User: The target is a DUF4279 domain-containing protein from Verminephrobacter aporrectodeae. The site is a face of strands with neighbouring loops and a little helix, and the binder is a nanobody, numbered sequentially along its chain.

Target sequence: MLLPLWSTLTSQCGDTMTQQKKVPNHVYTVELRFLGEPSEISDRLNLKPSNSFSKKQNQKMKRPRRPYWGYSGRGEAGYLRKWESLGDGLKFLLEILRSRKSEIIAIGHQFDGHWWCVHFQSSFNGGPTLSPQLLAEVGSYEMPLCIDDYHVSEE

Starting nanobody: QVQLVESGGGSVQAGGSLRLSCAASGRTDSIYNMAWFRQAPGKERENVAVIFLGLGFTYYAESVKGRFTISRDNAKNTVYLQMNSLKPEDTAVYYCAASTSPDIYTGSPDSFDYWGQGTQVTVSS

Co-folded model of the target and the binder:
Amino acid sequence: MLLPLWSTLTSQCGDTMTQQKKVPNHVYTVELRFLGEPSEISDRLNLKPSNSFSKKQNQKMKRPRRPYWGYSGRGEAGYLRKWESLGDGLKFLLEILRSRKSEIIAIGHQFDGHWWCVHFQSSFNGGPTLSPQLLAEVGSYEMPLCIDDYHVSEE
Amino acid sequence: QVQLVESGGGSVQAGGSLRLSCAASGRTDSIYNMAWFRQAPGKERENVAVIFLGLGFTYYAESVKGRFTISRDNAKNTVYLQMNSLKPEDTAVYYCAASTSPDIYTGSPDSFDYWGQGTQVTVSS
């Protein structure tokens, strides 16, 4: 708990929740990302990406970018668009991806594989705490974990 | 395919205001994030503001925070940059950018798939 809460402004007893909208102090997004042709990576992993960008799409862009393949688990049971815990988001992806671990490692160097995380915050300070067990499992994929941080406001 | 067209640039005295518009057309239902970037002569393109349409957040570079406001009009597929208390240092070509990547974001230009042609903003002292 980062700040004191008053019951008239909290979610503890109902109706005041419908009158208040706040950005959580910390929100995370997480993705497994490879840089390369999406169809090739999808075939190698037997997994459809959550988002991707192909060479064909680049041909029509004013400023071309590298093709990429990204997987966030969108569409799967338990998916959250806004994770309040980076650890929970990573655990969610690992549950889905474990059966493909060998294939992920095999293509990781070829396609610049990495865990892409974004941290959105409205608080003065703070960040994720990751357990040793989670860090060990993430590390066993032999790819970097990247975190990008933004101080944001509610639209 | 998405097309972006900026408008609203021009010349203004320091302390003045301008409002930029970025009209999106084409497959606009695939846009998840929109941003304004700017580039002064001899400098690298830098992020000014982002609106994370899917998440409902806004972000501002420190140099413009409190002076600039990014907003949207979904009915018109248009994003705005209201620029108040303009300074000569704000002189640049301003670019609108869009991303079709719902789960990935960064303030880097590399995160944006589509770009407008830019609109000049000149702030004189």

Reply: All structures and outcomes here are computational: a prediction, not an assay, decides each verdict. Each mutant is compared with the reference, the best design so far.

User: Is predicted binding worse or better with D to E at position 110, in the binder's CDR3?

Reply: Neither; it is about unchanged, so the reference stays. D110 hydrogen-bonds through the backbone with target R65, whereas E110 only grazes target R63. That bond appears dispensable.

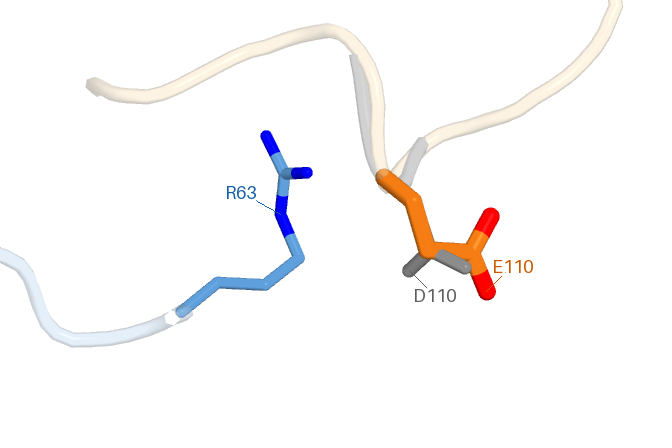
D to E at position 110 near target R63, with the old binder overlaid on the new pose, the old side chain gray, the new one orange and target residues blue. These views use one predicted model apiece and draw its polar contacts as dashes; only those that persist from model to model count as bonds in the text.

User: What is the predicted consequence of F to T at position 57, in CDR2?

Reply: Decline, and a large one. F57 lies against target V23, V27, F120 and V152, and the mutant cannot be placed reliably. Threonine is probably too small and polar to cover this hydrophobic patch. The reference keeps F57.

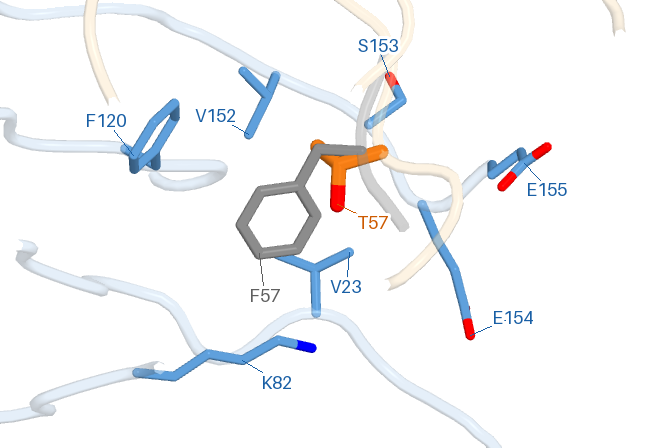
F to T at position 57, overlaid on the earlier pose, near target V23, F120 and V152.

User: If the reference acquires G to E at position 54, in CDR2, which way is binding expected to move?

Reply: Upward, most likely. G54 offers only a backbone hydrogen bond to target R81. E54 keeps it, rests against R81 and forms salt bridges with target R74 and R81. An acid reaching this positive patch plausibly explains the gain, and the mutant becomes the reference.

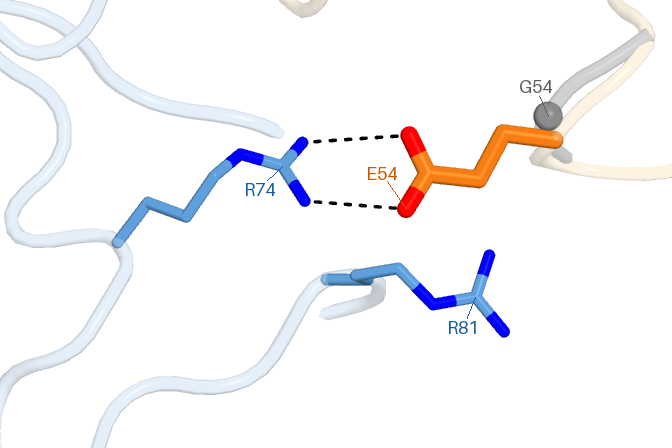
G to E at position 54, with target R74 and R81.

User: Does F to L at position 52, also in CDR2, hurt or help predicted binding?

Reply: Neither. Both side chains sit against target F120, so a hydrophobic contact seems sufficient here, with or without a ring. The reference keeps F52.

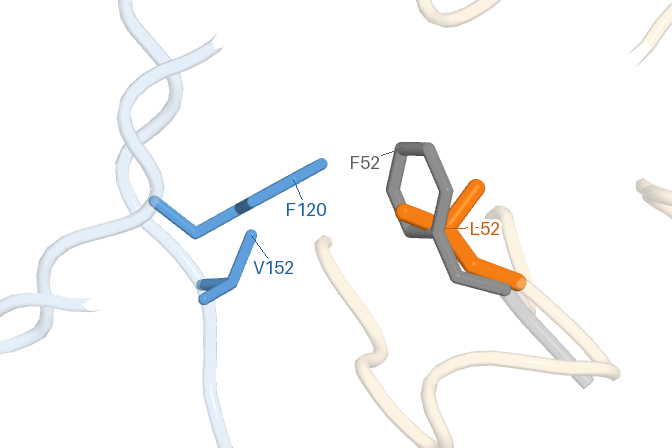
F to L at position 52, with target F120 and V152.

User: How would you characterise the modelled outcome of Y to I at position 114, in CDR3?

Reply: Essentially unchanged binding. Y114 only brushes target M61, and I114 makes no lasting contact, so there is probably little to lose. The swap is not carried forward.

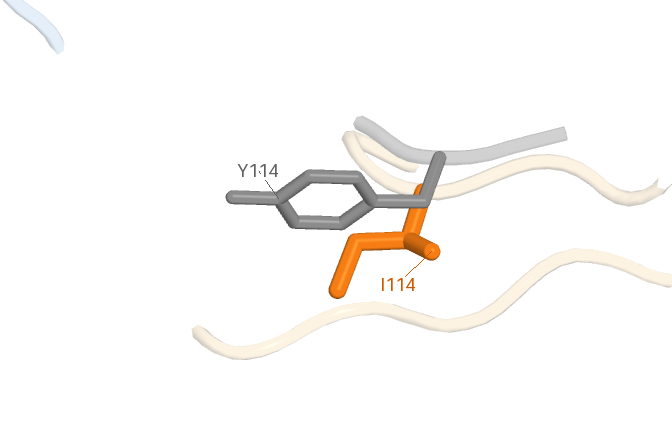
Y to I at position 114, with no target residue close enough to draw.

User: For D to N at position 103, in CDR3, what is the direction of any predicted change?

Reply: No real change. D103 hydrogen-bonds to target N51 and S72 and forms a salt bridge with R74, but sits near the like-charged E31. N103 instead hydrogen-bonds to target T29, E31 and the backbone of W116, and touches W116 and V118. New contacts and relief from repulsion may offset the lost salt bridge. D103 stays.

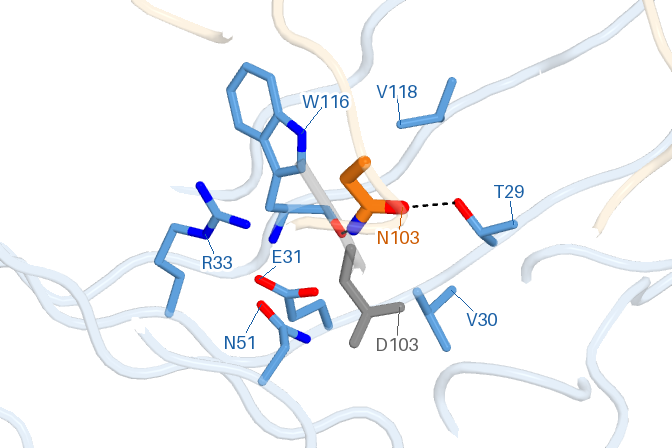
D to N at position 103, with target T29, E31, N51, W116 and V118.

User: Is modelled binding worse or better with F to P at position 57?

Reply: Far worse. In the reference, F57 contacts target V27, F120, V152 and E154, while the mutant has no dependable pose. Proline may distort the backbone, but like threonine it lacks the large ring, which is the likelier shared cause. The reference is unchanged.

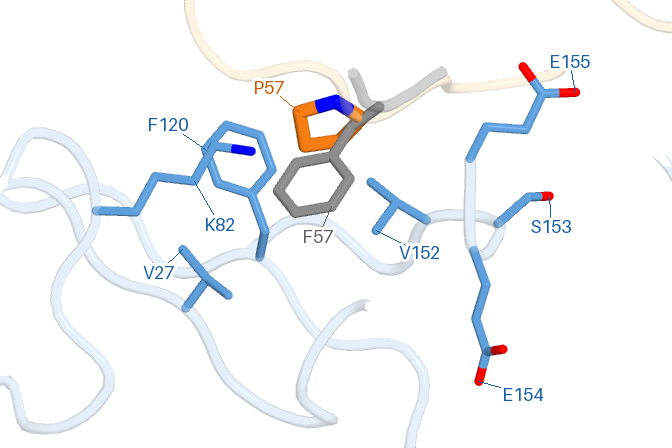
F to P at position 57, with target V27, F120, V152 and E154.

User: What verdict describes the predicted effect of T to I at position 58, in CDR2?

Reply: Improvement, making this the new reference. Both residues form a backbone-to-backbone hydrogen bond with target S153 and lean on E155. Elsewhere, binder P102 gains a backbone hydrogen bond to target N51, while binder Y105 loses one to Y150. Isoleucine may favor the extended backbone this pairing needs, but the contacts do not settle the cause.

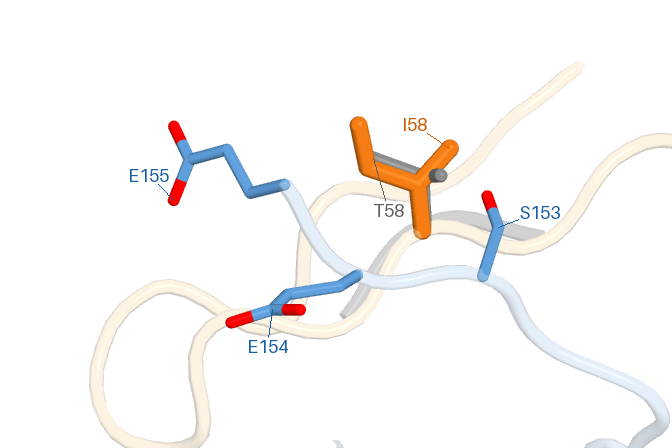
T to I at position 58, with target S153, E154 and E155.

User: Suppose the reference takes L to G at position 55, in CDR2. Where does predicted binding go?

Reply: Steeply downward. L55 nestles against target R81, K82 and F120, with a backbone hydrogen bond to K82, and the mutant yields no trustworthy pose. Glycine probably leaves a gap beside the ring and the greasy stems of those basic residues, and may loosen the loop. L55 stays.

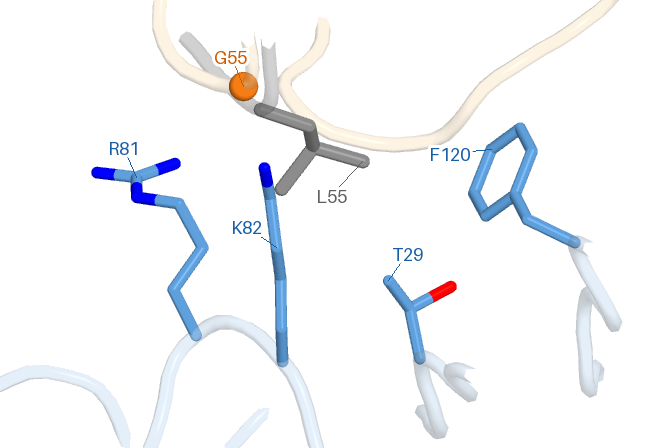
L to G at position 55, with target R81, K82 and F120.

User: Is S to G at position 111, in CDR3, expected to hurt or help?

Reply: It helps, and the mutant becomes the reference. Serine and glycine both merely skim target R65, so direct contact does not explain it. Binder D113 and Y114 now settle against target M61, binder R45 no longer sits near the like-charged target R63, and binder S101 loses its hydrogen bond to target Y68. Glycine may let the loop seat itself more comfortably.

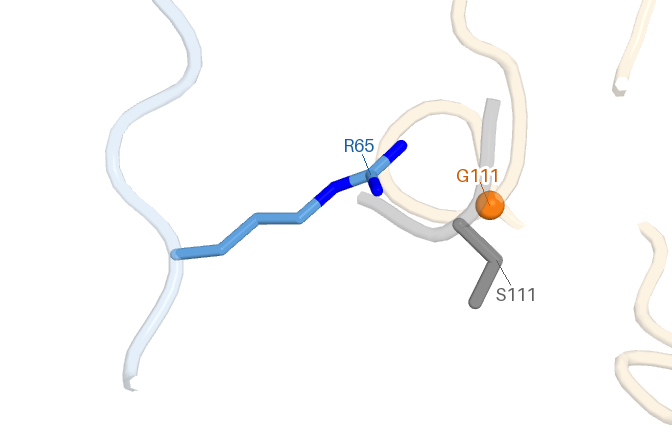
S to G at position 111, with target R65.

User: How does modelled binding fare with D to E at position 103?

Reply: It is impaired. Like D103, E103 bonds to target S72 and R74 and lies near E31, and it adds a hydrogen bond to Y79. However, binder T106 loses its hydrogen bond to target Y150, and binder D113 and Y114 leave M61. Since asparagine is tolerated, the extra length probably disturbs the loop. The reference keeps D103.

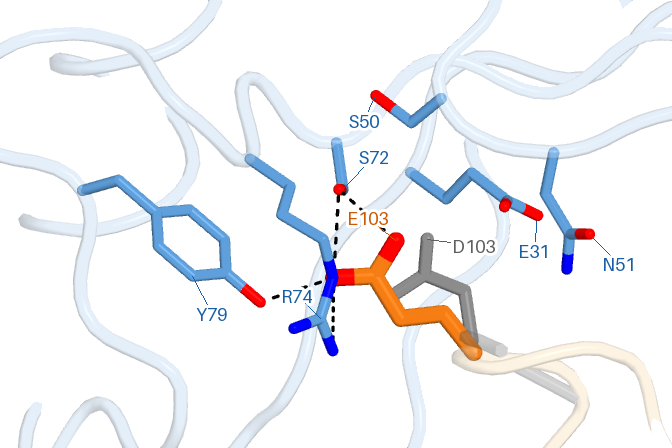
D to E at position 103, with target E31, S72, R74 and Y79.

User: Which direction, if any, does predicted binding take with P to W at position 102, in CDR3?

Reply: Downward; it deteriorates sharply. P102 rests on target N51 and makes a backbone hydrogen bond to it. W102 keeps the touch but loses the bond. A bulky side chain without proline's backbone constraint may misshape the loop, and the swap is dropped.

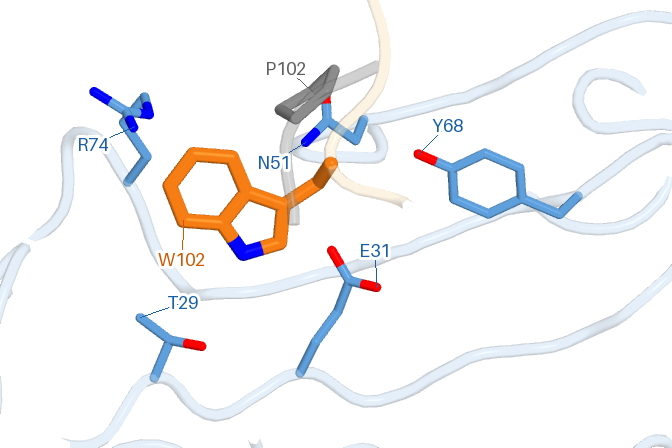
P to W at position 102, with the old binder overlaid on the new pose, near target N51, Y68 and R74.

User: Is computed binding worse or better with Y to M at position 59, in CDR2?

Reply: Worse, so Y59 stays. Both residues lie against target Y150, and the contacts alone do not explain the drop. A flat ring may simply fit that tyrosine better than a flexible chain does.

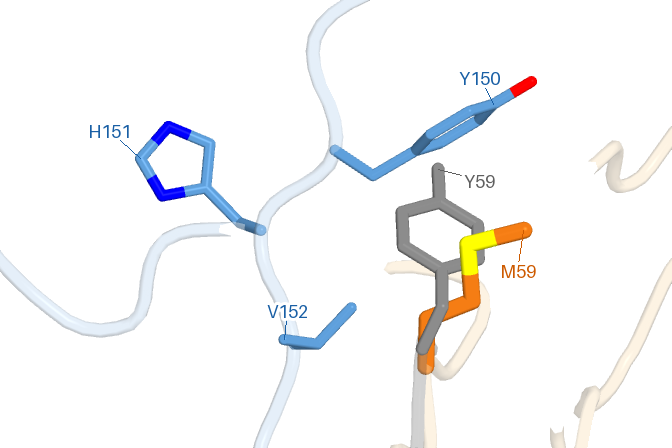
Y to M at position 59, with target Y150, H151 and V152.

User: What is the expected consequence of D to Y at position 103?

Reply: Decline, a severe one. The aspartate's bonds to target S72 and R74 disappear, and Y103 instead touches T29 and makes backbone hydrogen bonds with R33 and W116. The pose shifts, and binder P102, I104 and Y105 lose contacts with target N51, Y68 and T29 respectively. Taken with asparagine and glutamate, this suggests that size matters more than charge here. The reference stands.

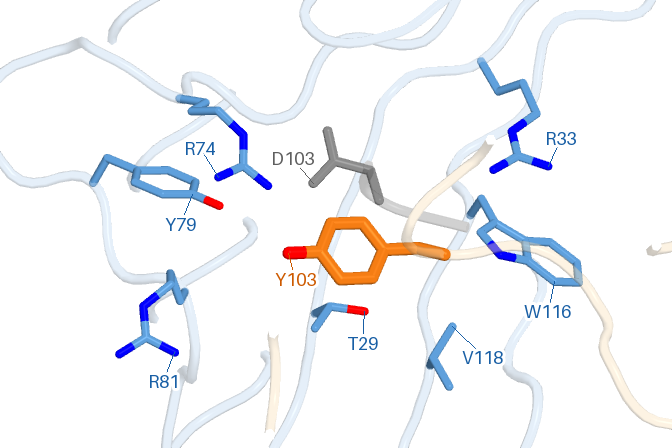
D to Y at position 103, with target T29, R33, R74 and W116.

User: If the reference acquires P to G at position 102, which way would modelled binding move?

Reply: Downward, most likely, though less than with tungsten. G102 loses both the packing and the backbone bond at target N51, and only grazes R74. Since a large and a tiny replacement both lose that bond, proline's compact, rigid ring probably holds the loop in position. P102 stays.

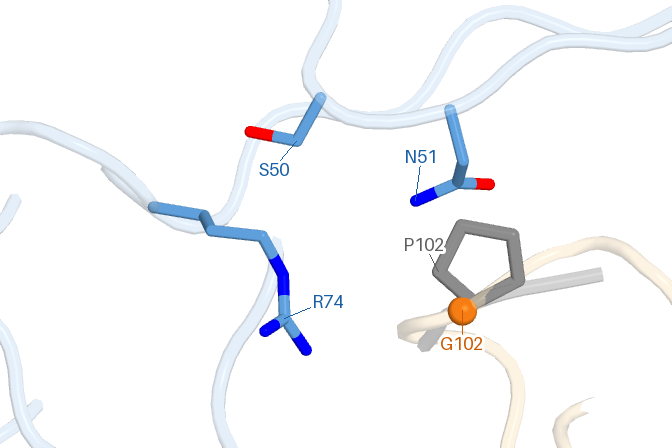
P to G at position 102, with target S50, N51 and R74.

User: Which design comes out best overall?

Reply: The one combining G to E at position 54, T to I at position 58 and S to G at position 111. It is predicted to bind far better than the start, with a confidently modelled interface.

Final nanobody: QVQLVESGGGSVQAGGSLRLSCAASGRTDSIYNMAWFRQAPGKERENVAVIFLELGFIYYAESVKGRFTISRDNAKNTVYLQMNSLKPEDTAVYYCAASTSPDIYTGSPDGFDYWGQGTQVTVSS

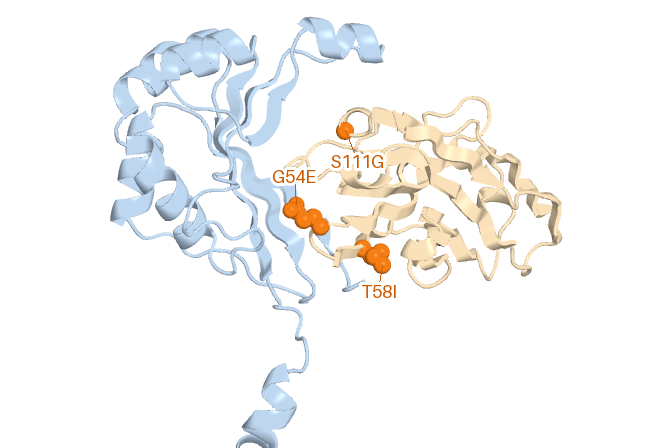
The whole final complex, with the target pale blue, the binder pale orange and side chains that differ from the start as orange spheres.

User: What does this target want from a binder?

Reply: The predictions favor hydrophobic CDR2 side chains around target F120: a large ring at binder position 57, leucine at 55, and phenylalanine or leucine at 52. They also favor glutamate at 54 to meet target R74 and R81, isoleucine at 58 where the backbone pairs with target S153, and tyrosine at 59 against target Y150.

In CDR3, they favor proline at 102 beside target N51, a short polar residue such as aspartate or asparagine at 103, and glycine at 111. Positions 110 and 114 tolerate the swaps tried.

The swaps to avoid, by these predictions, are those that shrink 55 or 57, remove the ring at 59, replace the proline at 102, or put a longer or bulkier side chain at 103.